# A minibinder for the Lon protease of Photobacterium damselae

The target was Lon protease from Photobacterium damselae.

Target sequence, possibly a single domain: MSQHIPLLLQKRHILPTGRMFIRILPGVQTETLKASLEDCSELGICMYENTDKDQRFYHIATRVHVDDFDLAIYDNSLTINISGIDNGFINEIRQDHEGVIWGDYSSIPKWQEMKTQQTHKLLAERLEIMYRSHPELAQQHQEKQFDNLTWLCQRWLEILPLPTSEKQLLINRPNCLDTCDYLMSMMLEPH

Starting binder: MWRRFRSAREIREYLRENFDGFLEDPISPDALEQIIYFQGLGLEFEFSRDDDGNPYARARRVRR

Structure prediction before any mutation:
């Protein structure tokens, strides 16, 4: 069953079980957050990109909870901490009089948990190294699930500098296996 | 401590009483009114100072 939720447009994916800090700009982004709170509705994170001629809107969004709000009183800057619930397909969008984008969100089945096997050891080890090198990424996730292959693939998809369209294709698969294959092929390339 | 405020004036009184020197620093006039608005949407706030000593407010949903 679809629902209309406010959409916060972003250039980086957050995926189910992921966490992210977002600085909320004054204006439309603040109004979008307020809309999500007014109806006890959840917030959708939607990817977009600007092209030479148009703005492209991507159909696979992520429904999130807003876990925390931090407001710097001296300059009124707002940061939110969000966590991913599920992915969904945006069938249509509309814009209201305040500029808030609303999407007709239909949930996509969650990726089933899969256990990390010995053959996936490199994926887990490389992510651990990434987190040690970048504490700001590590701090976003209170519980790290390196033995959960689905979690591992989702965390990699959030970090990788792939084009948004390619990430959208991988996210739209029924489970993590195509993503896992892509990651493994990338990790085995000679350097 | 998480709490709710009735007005920006009440916030200023609370800060004057509980955060020495806080009101002598620059404060966005819109920030206090935004706190009141967000409280109307079911949030409650806690004030603190960051590592640089600047006042900030953290919010959470009021539990039912």

All structures and binding effects here came from computation, not experiment.

## The paired strands and their surroundings

The first design carried A59G, and with it the binder was predicted to bind far better than the starting sequence. Binder A59, in the second strand, had made a backbone hydrogen bond with target F69 and rested against that residue. Glycine kept the bond without the packing, while binder A31 reached target L71. Removing the methyl group may have let the chains settle together more comfortably. A59G was carried forward.

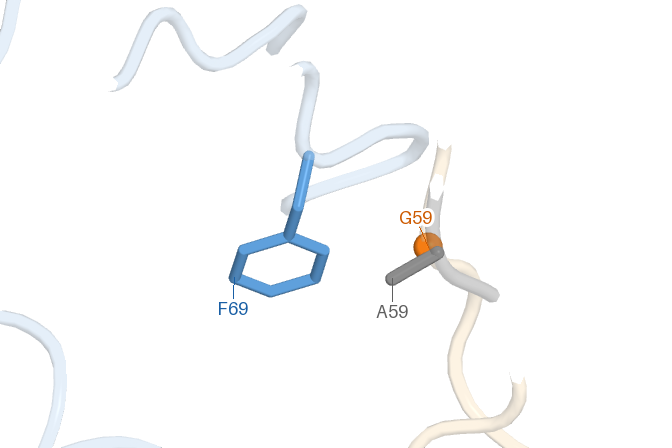
A59G beside target F69, with the old side chain in gray, the new residue in orange and the target in blue. Only one of the repeated predictions is pictured each time, with dashes for its possible hydrogen bonds; the text counts only contacts that most of the models share.

The L43F variant was expected to bind more weakly than the best design so far. In the binder's first strand, either side chain lay against target L37 and F69. With the ring present, binder F38 gained contact with target F69, but both it and binder L41 lost target K34. The extra bulk probably disturbed the neighbouring helix.

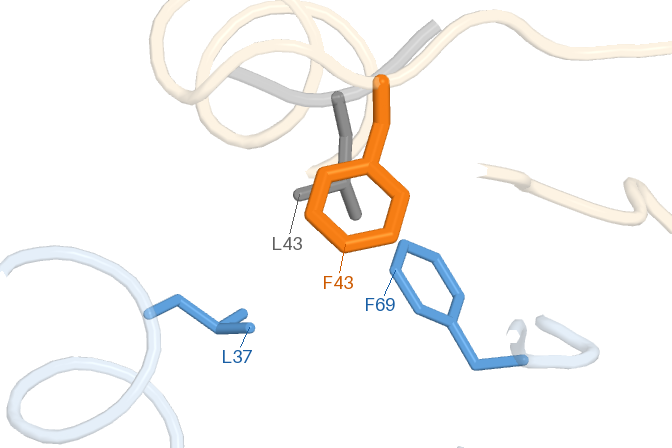
L43F with target L37 and F69.

Next came S28T, which diminished predicted binding. The serine, in a binder loop, had formed a backbone hydrogen bond with target I73 and leaned on target D75, whereas threonine only grazed target I73 and N76. Binder P55 also lost its backbone bond to I73. New loop contacts with target Y74 apparently did not compensate in this background.

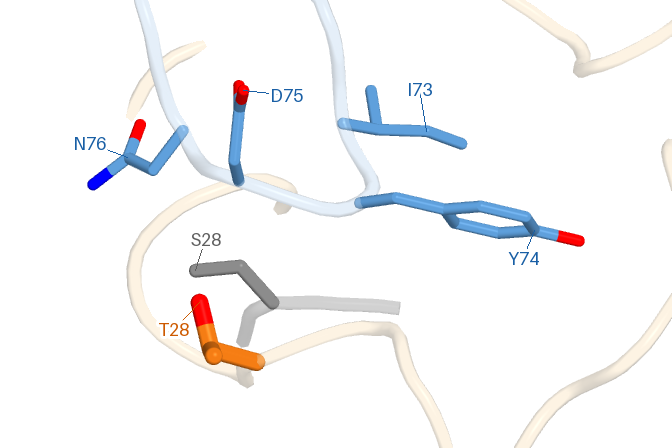
S28T with target I73, Y74, D75 and N76.

With R58E, the binder was predicted to fall far short of the best design so far. The arginine, on the binder's second strand, had formed a salt bridge with target D70. Glutamate put a negative charge beside that same aspartate, and trading attraction for repulsion was the likely cause.

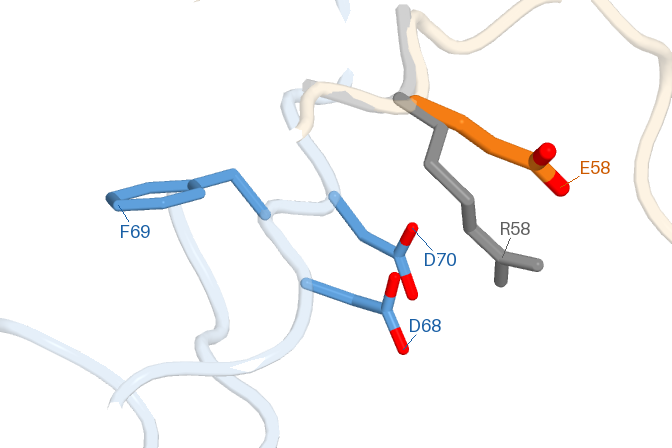
R58E with target D68, F69 and D70.

The A57K variant was expected to show far weaker binding than the best design so far. Binder A57 had paired its backbone with target L71 and touched target I73. The lysine variant could not be placed reliably, so its contacts were unknown, though a charge would plausibly be costly among those hydrophobic residues.

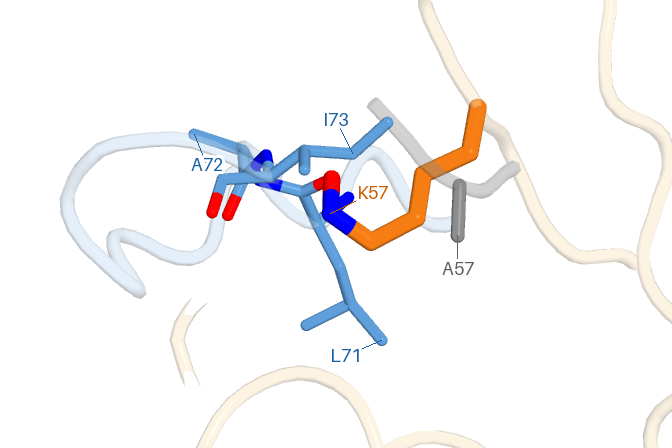
A57K with target L71, A72 and I73.

When G59K was examined, computed binding dropped sharply. The lysine kept the backbone bond to target F69 and packed against it, but binder L41 lost target K34 and binder L43 lost target L37. Alanine and lysine had now both touched F69 and both fared much worse than glycine, suggesting that a side chain here interfered with the wider fit.

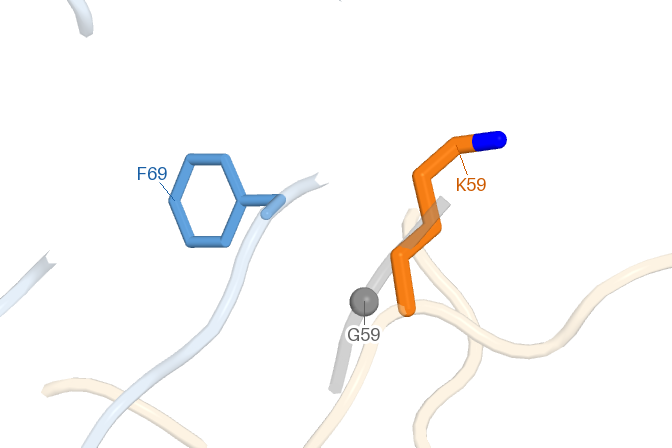
G59K with target F69.

## Around target I73 and Y74

With I27F included, the binder was predicted to underperform the best design so far by a wide margin. The isoleucine, in the binder's loop, had nestled against target I73. No dependable arrangement of the complex emerged with phenylalanine, so a poor fit of the larger, flatter ring remained only a guess.

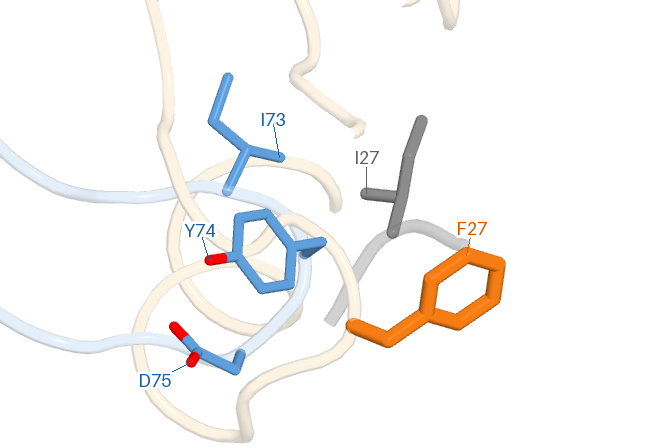
I27F laid onto the earlier design's pose, with target I73, Y74 and D75.

The A57V variant was expected to bind far more weakly than the best design so far. Valine preserved the backbone bond with target L71, but its packing moved from target I73 to L71. Hydrogen bonds from binder Q34 to target N76 and from binder P55 to target I73 disappeared, although binder I27 and P55 reached target Y74. Branching so close to the backbone may have nudged these partners out of alignment.

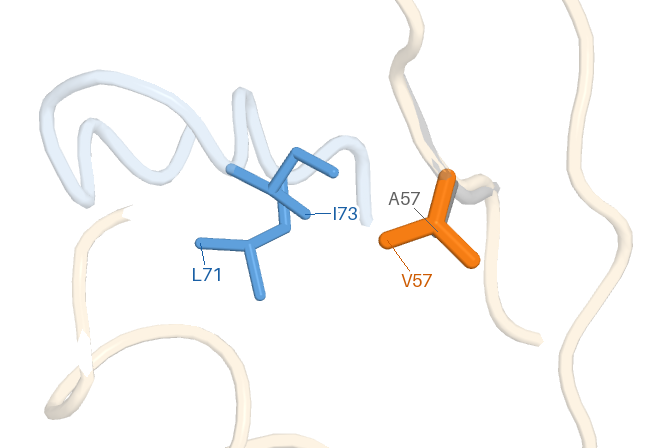
A57V with target L71 and I73.

The next design introduced P26A, and predicted binding improved. The proline in the binder's loop had scarcely reached target Y74, whereas alanine sat against it. Binder I27 and P55 also closed on that tyrosine, and the backbone of binder L23 hydrogen-bonded to it. Binder S28 lost its contact with target D75, and binder A57 with target I73. Releasing proline's constraint probably let the loop wrap around Y74. P26A was kept alongside A59G.

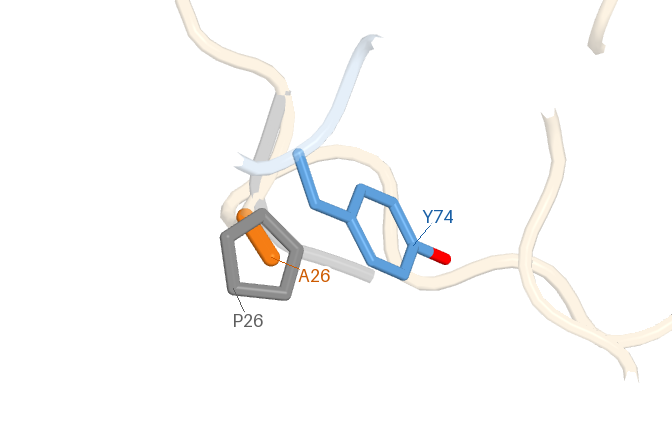
P26A with target Y74.

With S28T added to this altered loop, the binder was predicted to lag far behind the best design so far. This time threonine retained the backbone bond with target I73 and also hydrogen-bonded to that residue's backbone through its hydroxyl. No contact was lost, so the contacts did not explain the decline.

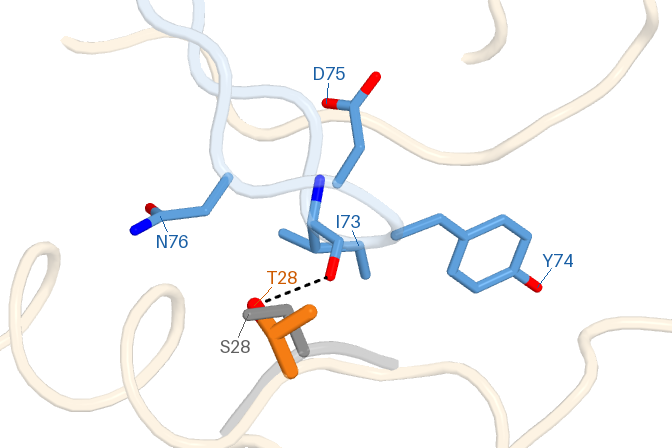
S28T with target I73, Y74, D75 and N76.

## The second helix and its neighbours

The Y37D variant was expected to bind more strongly than the best design so far. On the binder's second helix, the tyrosine had lain against target K34, and aspartate turned that contact into a salt bridge. Binder R58 lost a contact with target D68, but a complementary charge seemed to suit the lysine better than an aromatic ring had. The best design so far became A59G+P26A+Y37D.

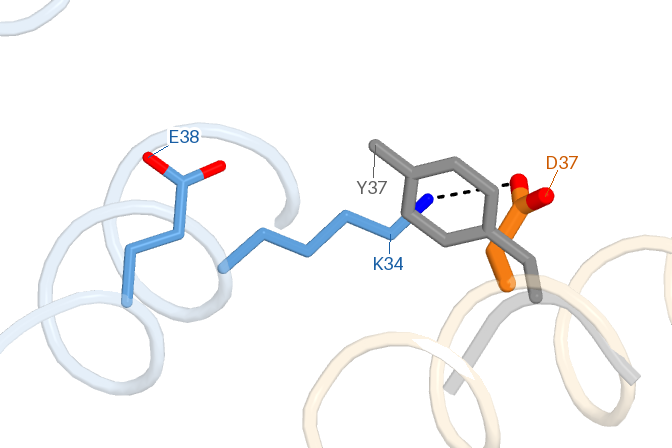
Y37D with target K34 and E38.

S28T was then examined in this background, and it left predicted binding essentially unchanged. Threonine again bonded to target I73 through both backbone and hydroxyl, and now touched target D75. Binder L23 gained packing with target Y74 and binder Q34 with target L71, while binder P55 slipped away from Y74. The cost of threonine seemed to depend on the surrounding sequence, but it had never helped, and serine stayed.

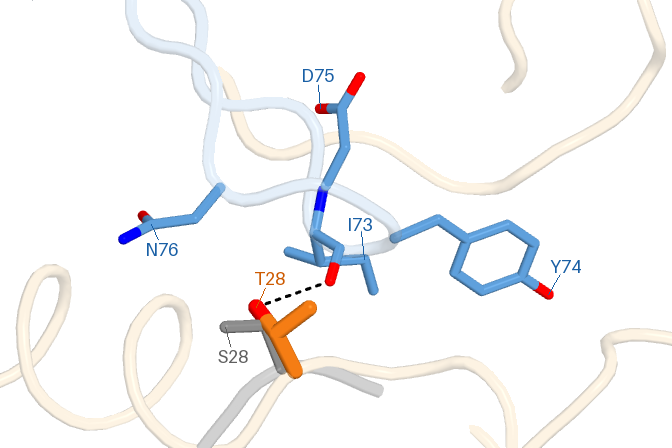
S28T with target I73, Y74, D75 and N76.

With L43F tried again, the binder was predicted to do far worse than the best design so far. The ring still met target L37 and F69, as leucine had, and binder F38 and F45 both gained contact with F69. The contacts alone did not account for the loss, though its recurrence suggested that phenylalanine crowded this patch.

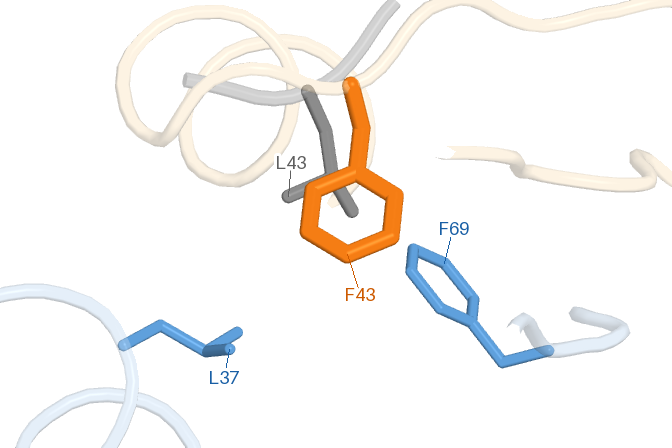
L43F with target L37 and F69.

The L43E variant was expected to bind far more weakly than the best design so far. Its position on the target was too uncertain to interpret. Leucine had covered target L37 and F69, and a carboxylate there would presumably have had to shed water without finding a polar partner.

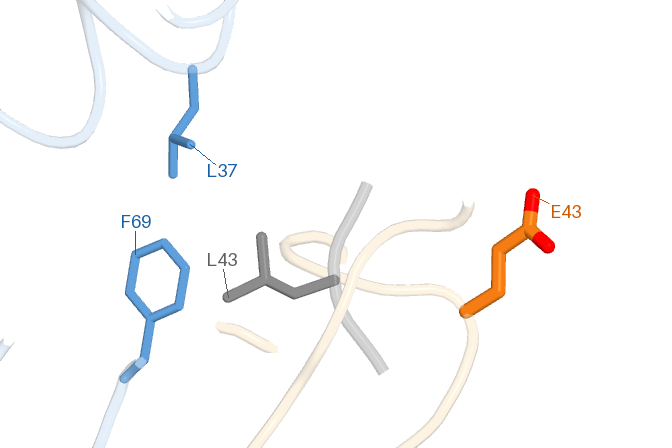
L43E laid onto the earlier design's pose, with target L37 and F69.

## The start of the second strand

Next was A57F, which had little effect on computed binding. Phenylalanine kept the backbone bond to target L71 and reached target I73. Binder P55 gained a backbone bond to I73, and binder Q34 and Y56 met target L71 and A72, respectively. In exchange, binder I35, F47 and N54 lost their respective contacts with target L71, I73 and Y74. These shifts seemed to cancel, so size alone was unlikely to explain the lysine and valine results. Alanine was retained.

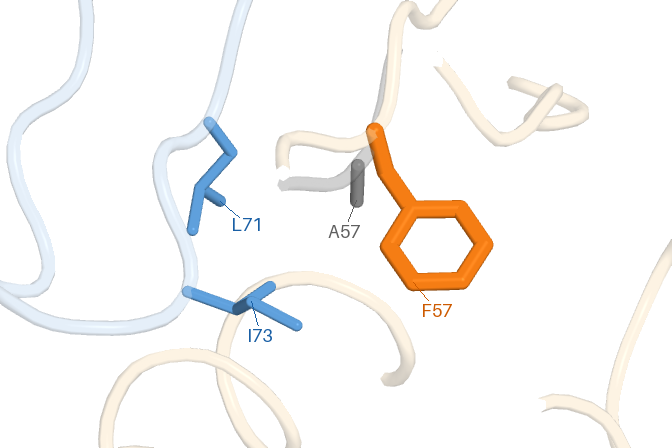
A57F with target L71 and I73.

With P55Y, the binder was predicted to track the best design so far closely. Proline had touched target I73 and Y74, while tyrosine kept only I73 and formed a backbone bond with it. New contacts appeared with target A72, D75 and N76, but binder L23, A26 and I27 all let go of Y74. It looked like an even trade, and the mutation was not kept.

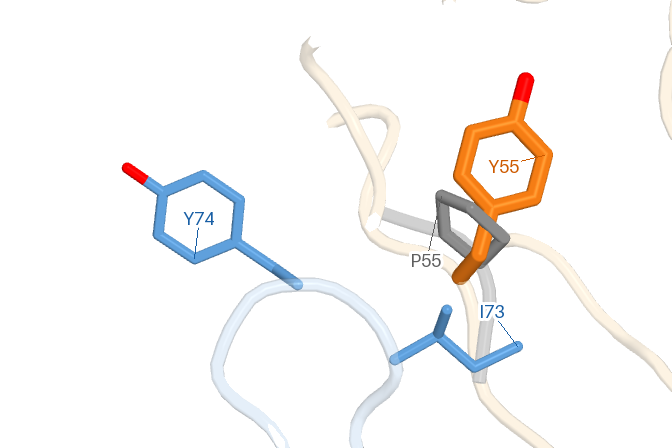
P55Y with target I73 and Y74.

The N54R variant was expected to bind on par with the best design so far. Asparagine and arginine both rested against target Y74, and no other contact changed. The added length and charge apparently found nothing further to engage, and asparagine remained.

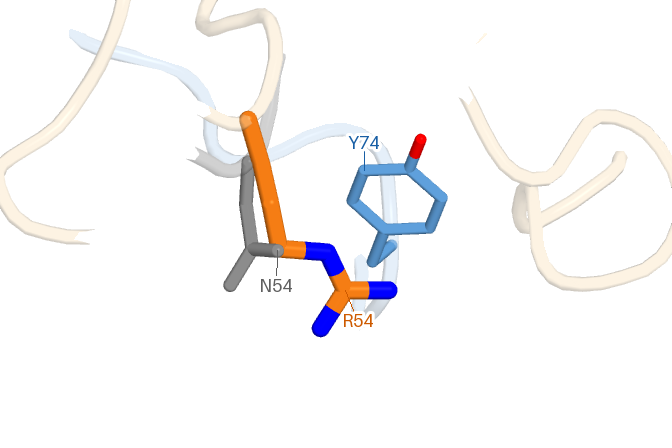
N54R with target Y74.

## What the target wants from a binder

The best design overall was A59G+P26A+Y37D. Its interface was modelled with confidence, and its predicted binding was far better than that of the starting binder.

Final sequence: MWRRFRSAREIREYLRENFDGFLEDAISPDALEQIIDFQGLGLEFEFSRDDDGNPYARGRRVRR

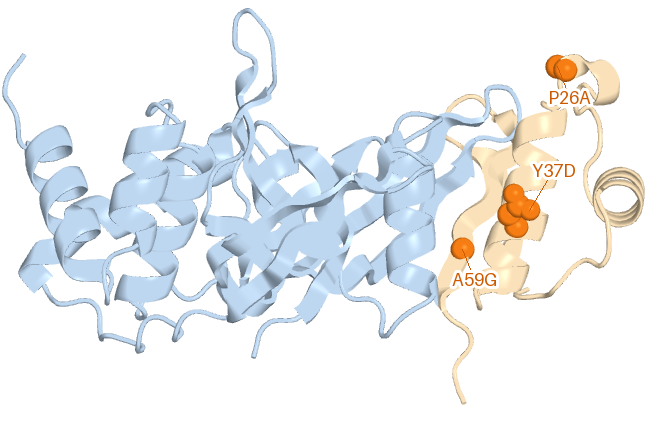
The final complex, with the target in pale blue, the binder in pale orange and the side chains that differ from the start as orange spheres.

The predictions favored a binder strand that paired with the target's backbone, from binder 57 to target L71 and from binder 59 to target F69. Glycine was much preferred to alanine or lysine at binder 59, and arginine to glutamate at 58, beside target D70. Binder 57 accepted alanine or phenylalanine, but not branched valine or charged lysine.

Around target I73 and Y74, they favored a binder loop with alanine at 26, isoleucine rather than phenylalanine at 27, and serine at 28, where threonine was neutral at best. Nearby, binder 54 tolerated arginine and 55 tolerated tyrosine, without gain.

Against the target's helix, they favored aspartate at binder 37 to pair with target K34, and leucine at binder 43 to cover target L37 and F69. Binder F38 and L41 supplied further hydrophobic packing there, while binder A31, Q34, I35 and F47 met the stretch from target L71 to N76, although none of these was varied.

The changes to avoid, by these predictions, were a negative charge beside target D70, charges against the hydrophobic patches, and extra bulk at binder 27, 43 or 59. An added contact or hydrogen bond was not in itself a sign of better predicted binding.